Scientist: How does a small helical binder hold on to a surface that mixes aromatic rings, which favor burial, with acidic groups, which need water or a polar partner? That is the problem at this site on a bacterial cupin.

The target is: MKKQNLKHEFYTAEKCFITELSNTSDDPEVSIARARVEPGVTTRRHLLKGTTERYYIVSGKGRVEIGELPPQEVTDGDIVFIPPMCRQRITNTGTDDLIFLAICSPRFVPDAYEDIEDQ

The starting minibinder, 63 residues long, is: NAQVYNIMRQLSDFSPEEQKMYADRLLDLLKKNGGRPLSPKEAKEFVAMAKREHEERKKLYGN

Structure prediction before any mutation:
Amino acid sequence: MKKQNLKHEFYTAEKCFITELSNTSDDPEVSIARARVEPGVTTRRHLLKGTTERYYIVSGKGRVEIGELPPQEVTDGDIVFIPPMCRQRITNTGTDDLIFLAICSPRFVPDAYEDIEDQ
Amino acid sequence: NAQVYNIMRQLSDFSPEEQKMYADRLLDLLKKNGGRPLSPKEAKEFVAMAKREHEERKKLYGN
Repeated sequence: MKKQNLKHEFYTAEKCFITELSNTSDDPEVSIARARVEPGVTTRRHLLKGTTERYYIVSGKGRVEIGELPPQEVTDGDIVFIPPMCRQRITNTGTDDLIFLAICSPRFVPDAYEDIEDQ
Repeated sequence: NAQVYNIMRQLSDFSPEEQKMYADRLLDLLKKNGGRPLSPKEAKEFVAMAKREHEERKKLYGN
């Protein structure tokens, strides 16, 4: 059992707030983080090496940019599938916080993250 | 990038505004460092400095 603790929320260089809900080395096949993006904010463009990421949109409105695909609008209940090495960023297009789960398999490790905004 | 993530995780009890400020300062420091990562000692010193400043702000503003 893992109880959520939003008091452990931290700001990232990606420009979003992250809470690691489940991410331990004894569960290497999956991690779950809660991401919070403030209204009007666009996260920095990035990719993950060796990890498939899924966004599950808990609440809010956003526009996601995945690889070379046209931008796509997302809202509550939507799932965004992002393969390894695939460019990604998301914009909060609403007036409330955009909340989503970032679900990674294998689990997220910081060394997998690459900021590519300036490329 | 991994270093920024790991450092910012240690500052999770700071206010969102403080966290944004330290993220900016950390990124600026890495840029001045020619993109070279901080040593483990330098990373610890950054976190310790941030925590000292946080405690001083609490004393001045009741935070």

Colleague: Structures and outcomes alike are computed here, so each verdict rests on prediction rather than measurement. Each round makes one mutation in the best binder so far, called the reference, and compares the two.

Scientist: What does Arg36Lys do, in a binder loop?

Colleague: Predicted affinity stays about level, and the starting design remains the reference. Neither side chain keeps a steady contact with the target.

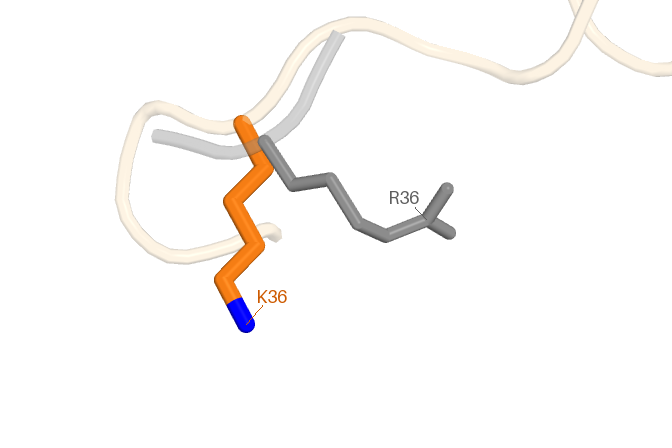
Arg36Lys is shown with the old side chain gray and the new one orange; target residues, otherwise blue, are too distant to appear. Dashes in these pictures mark polar contacts in a single prediction; only those that persist from model to model count as bonds in the text.

Scientist: And Arg9Trp, in the first helix?

Colleague: The modelled interaction gets weaker. Arginine lies against the target's Phe10 and forms a salt bridge with its Glu20. Tryptophan has no reliable pose, but it cannot supply that positive charge, a likely reason for the loss.

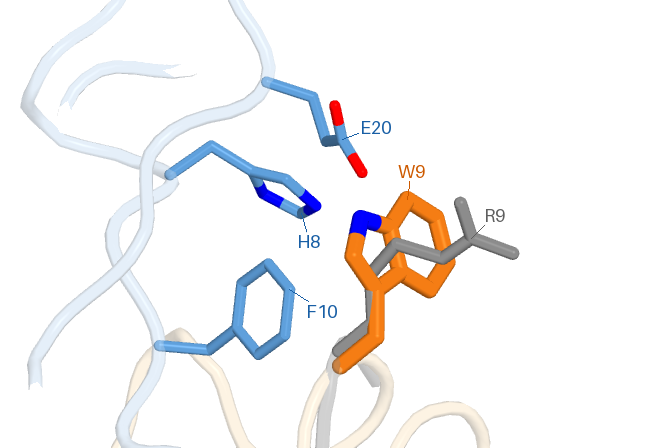
Arg9Trp is shown with target His8, Phe10 and Glu20.

Scientist: What about Gln19Val, in the second helix?

Colleague: Predicted affinity falls sharply. Glutamine hydrogen-bonds to the backbone of target Glu9 and Tyr11 while touching Phe10. Valine's placement is uncertain, but its short hydrocarbon side chain cannot make those bonds.

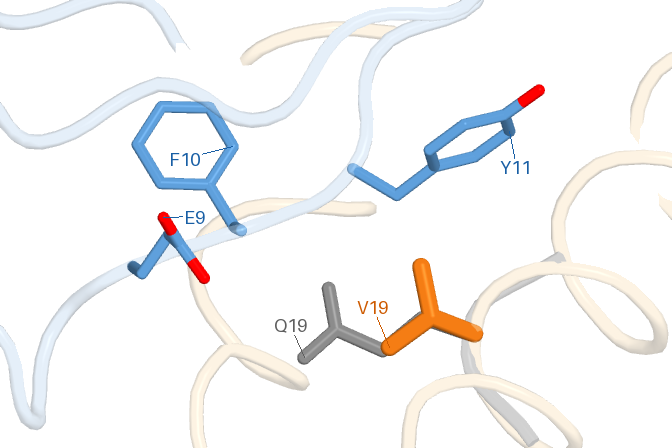
Gln19Val is overlaid on the reference pose beside target Glu9, Phe10 and Tyr11.

Scientist: How does Lys20Trp fare, one residue along?

Colleague: It is far less likely to bind, by the model. Lysine rests against target Tyr11 and Phe17 and pairs its charged tip with Glu38. Tryptophan is not placed with confidence; presumably its rings cannot make up for the salt bridge.

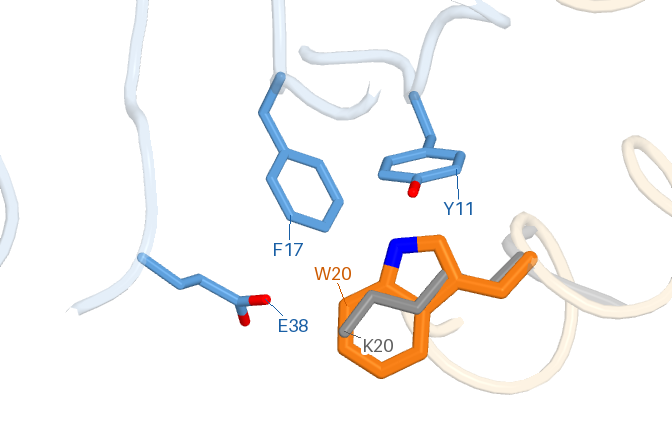
Lys20Trp is overlaid on the reference pose beside target Tyr11, Phe17 and Glu38.

Scientist: Back in the first helix, what does Tyr5Arg do?

Colleague: The modelled interaction gets much weaker. Tyrosine nestles against target Phe10, Phe108, Pro110 and Glu20, hydrogen-bonding to that glutamate. Arginine could in principle pair with the acid, but it has no dependable pose and probably cannot replace the ring among those nonpolar neighbors.

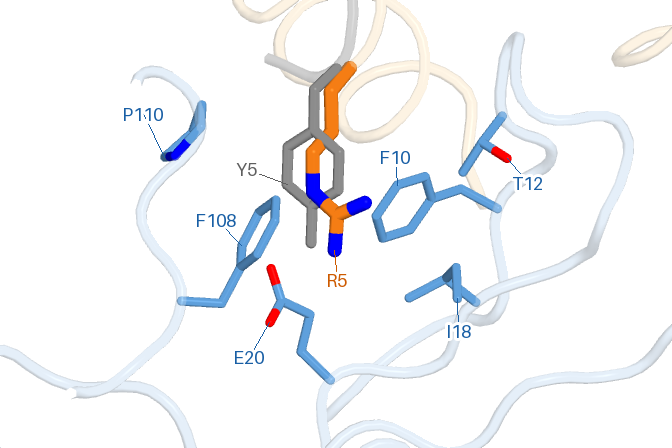
Tyr5Arg appears with target residues including Phe10, Glu20, Phe108 and Pro110.

Scientist: And Arg9Pro?

Colleague: Predicted affinity falls, and the new geometry is uncertain. Proline gives up the charge that paired with target Glu20. Lacking a backbone amide hydrogen, it may also disturb the helix.

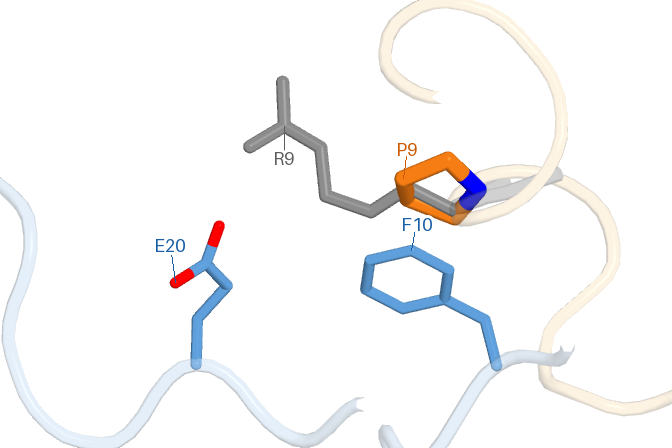
Arg9Pro is shown with target Phe10 and Glu20.

Scientist: What happens with Lys20Phe?

Colleague: There is a large drop in predicted affinity. A phenyl ring might seem suited to target Tyr11 and Phe17, yet no trustworthy arrangement emerges. Like tryptophan, it offers no countercharge to the target's Glu38.

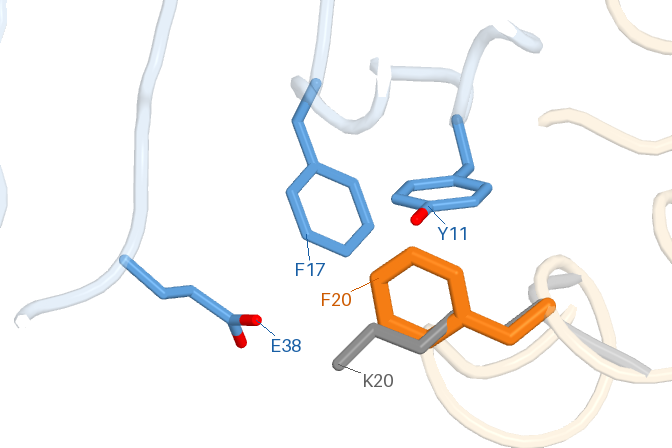
Lys20Phe is overlaid on the reference pose beside target Tyr11, Phe17 and Glu38.

Scientist: How about Gln19Arg?

Colleague: By the model, binding becomes much less likely. Arginine can donate hydrogen bonds, but it is longer and charged, and its position is unresolved. Together with the valine result, this suggests that the target's backbone suits the particular reach and bonding pattern of glutamine's amide.

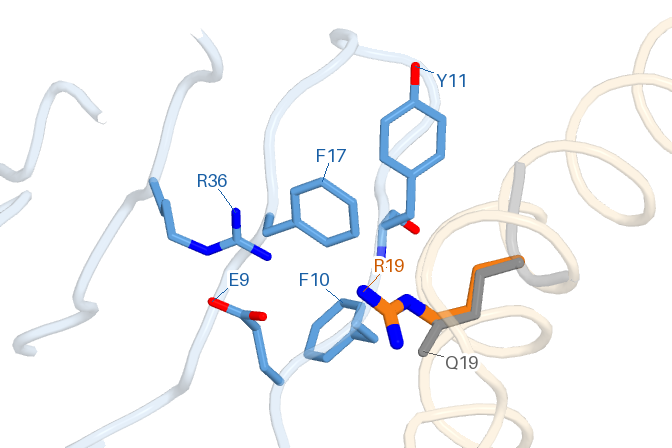
Gln19Arg is overlaid on the reference pose beside target Glu9, Phe10, Tyr11, Phe17 and Arg36.

Scientist: What comes of Tyr5Asn?

Colleague: Predicted affinity falls steeply. Asparagine, which cannot be placed reliably, keeps a polar group but probably lacks the size to cover target Phe10, Phe108 and Pro110 while reaching Glu20.

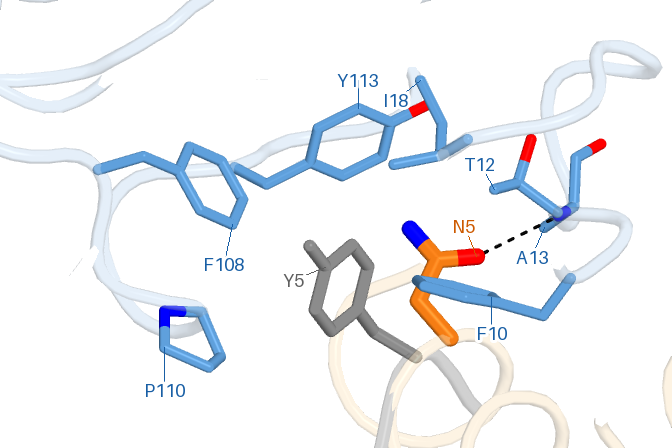
Tyr5Asn appears with target residues including Phe10, Phe108 and Pro110.

Scientist: And the round with Arg9Thr?

Colleague: The modelled interaction weakens, leaving the pose in doubt. Threonine is polar but short and neutral, so it cannot restore the salt bridge to target Glu20.

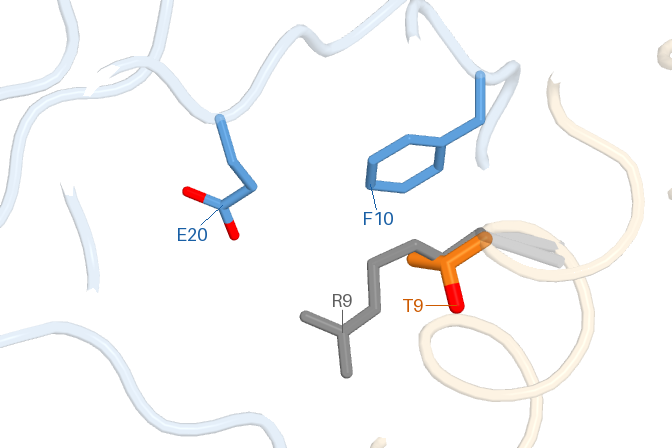
Arg9Thr is shown with target Phe10 and Glu20.

Scientist: What does Lys20Arg do?

Colleague: Predicted affinity hardly changes, so the reference keeps lysine. Arginine preserves both the packing against target Tyr11 and Phe17 and the salt bridge to Glu38. Set beside the aromatic replacements, that suggests a long, positively charged side chain is what matters.

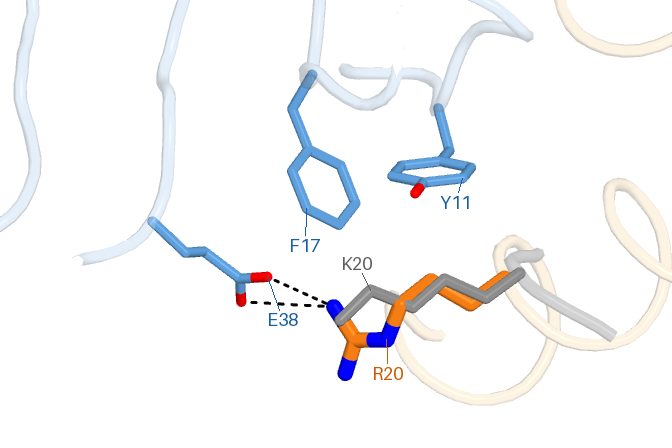
Lys20Arg is shown with target Tyr11, Phe17 and Glu38.

Scientist: And Arg9Leu?

Colleague: This binder is less likely to bind, by the model. Leucine suits helices and could in principle touch target Phe10, though its placement is unreliable. All four replacements here remove the charge facing target Glu20, which is the simplest shared explanation.

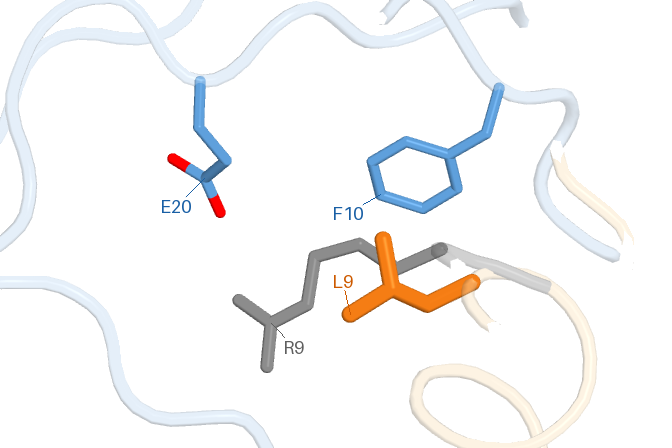
Arg9Leu is shown with target Phe10 and Glu20.

Scientist: What about Met8Tyr, also in the first helix?

Colleague: Predicted affinity drops. Methionine only grazes target Phe10 and Tyr11, and tyrosine has no clear pose. The rigid ring might crowd the interface, but the contacts do not settle the cause.

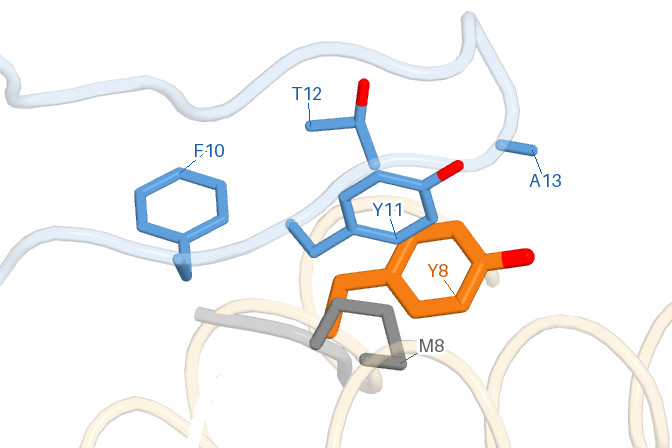
Met8Tyr is shown with target Phe10, Tyr11, Thr12 and Ala13.

Scientist: How does Ala23Val fare, in the second helix?

Colleague: The modelled interaction gets much stronger, and this becomes the reference. Alanine touched only target Tyr11; valine reaches Thr12 as well. The binder's Tyr5 also gains contact with that threonine. The two extra methyl groups plausibly fill spare room and let both helices sit more snugly.

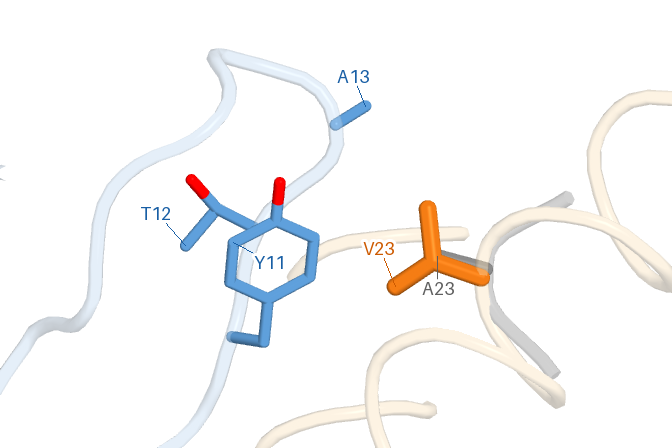
Ala23Val is shown with target Tyr11, Thr12 and Ala13.

Scientist: With Val23 in place, what does Phe14Leu do, in the loop between those helices?

Colleague: Predicted affinity rises, so the reference now carries both mutations. Neither phenylalanine nor leucine touches the target consistently, and the contacts leave this gain unexplained.

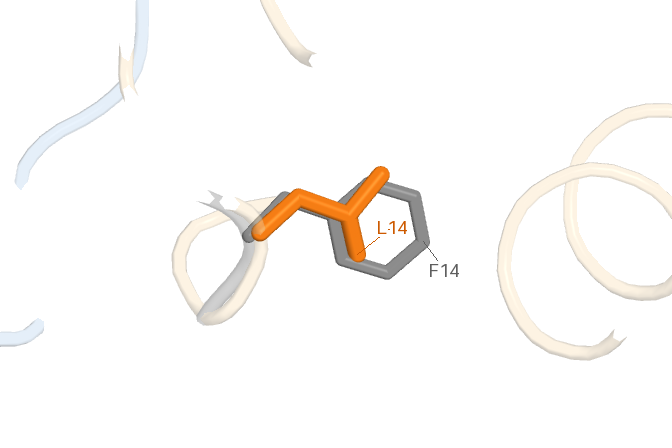
Phe14Leu is shown with no target residue near enough to draw.

Scientist: And Tyr5Asp on that background?

Colleague: It makes the modelled interaction far weaker. It removes the ring lying against target Phe10, Thr12, Phe108 and Pro110, and may put a negative charge near Glu20, although the pose is uncertain. Loss of the ring is common to all three replacements here.

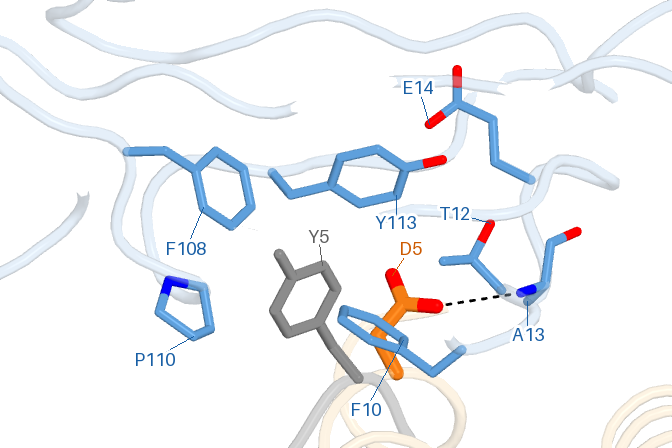
Tyr5Asp appears with target residues including Phe10, Thr12, Phe108 and Pro110.

Scientist: What happens with Leu27Gln, farther along the second helix?

Colleague: Binding is about as likely as before, by the model, and the reference stands. Leucine rests against target Ala13, whereas glutamine merely brushes it, so that contact seems to contribute little.

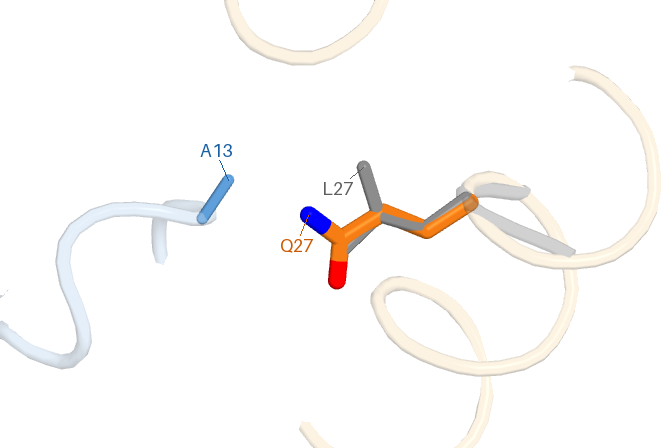
Leu27Gln is shown with target Ala13.

Scientist: How about Val23Leu?

Colleague: Predicted affinity holds roughly steady, and valine stays. Leucine still touches target Tyr11 but trades Thr12 for Ala13, while the binder's Leu27 loses its own contact with that alanine. The extra bulk appears to redistribute the packing without improving it.

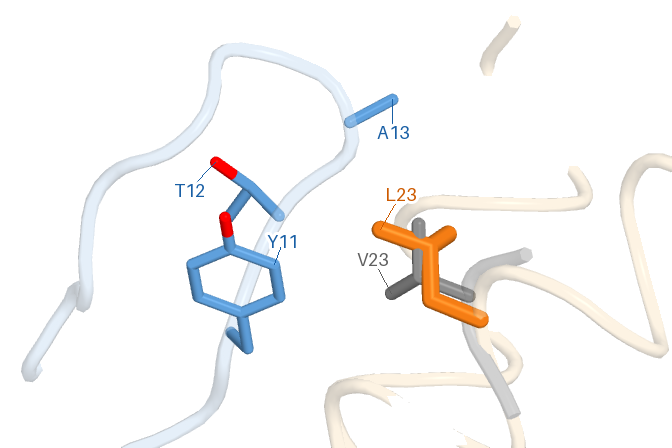
Val23Leu is shown with target Tyr11, Thr12 and Ala13.

Scientist: And Ala2Ser, near the start of the first helix?

Colleague: The modelled interaction is essentially unchanged, so alanine is kept. Serine retains the contacts with target Pro110 and Asp111 and adds a hydrogen bond to the aspartate. That bond may only repay the cost of taking both groups away from water.

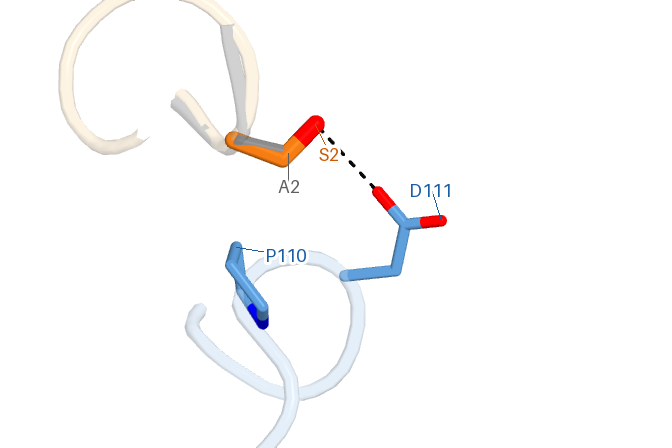
Ala2Ser is shown with target Pro110 and Asp111.

Scientist: Which design comes out best overall?

Colleague: Phe14Leu/Ala23Val, which has a confidently modelled interface and much higher predicted affinity than the start.

Its sequence is: NAQVYNIMRQLSDLSPEEQKMYVDRLLDLLKKNGGRPLSPKEAKEFVAMAKREHEERKKLYGN

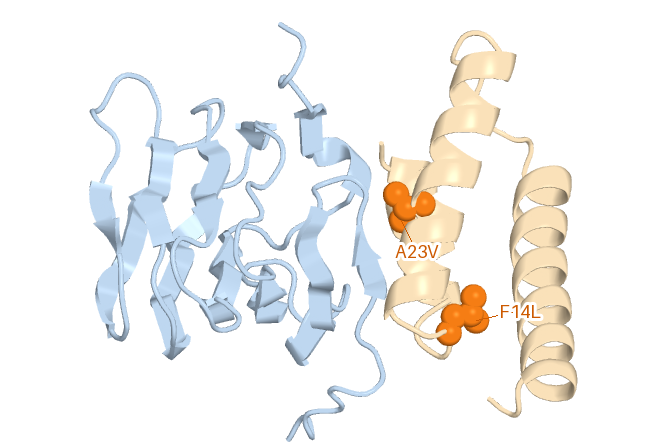
The whole complex shows the target in pale blue and the binder in pale orange, with the Phe14Leu/Ala23Val side chains as orange spheres.

Scientist: So what does this target want from a binder?

Colleague: The predictions favor side chains that pack against its aromatic residues while also satisfying a polar partner. On the binder's first helix, Tyr5 lays a ring against target Phe10, Phe108 and Pro110 and hydrogen-bonds to Glu20, and binder Arg9 gives that acid a countercharge. On the second, Gln19 offers an amide to the backbone of target Tyr11, and lysine or arginine at binder position 20 crosses target Tyr11 and Phe17 to meet Glu38.

They also favor a medium-sized nonpolar residue, valine or leucine, over alanine at binder position 23, and leucine at 14 for reasons that remain unclear. Positions 2, 27 and 36 each tolerate the one replacement tried. They argue against removing the ring at 5, the amide at 19 or the positive charges at 9 and 20, and against assuming that an aromatic surface calls for more rings: those introduced at 8, 9 and 20 all lower predicted affinity.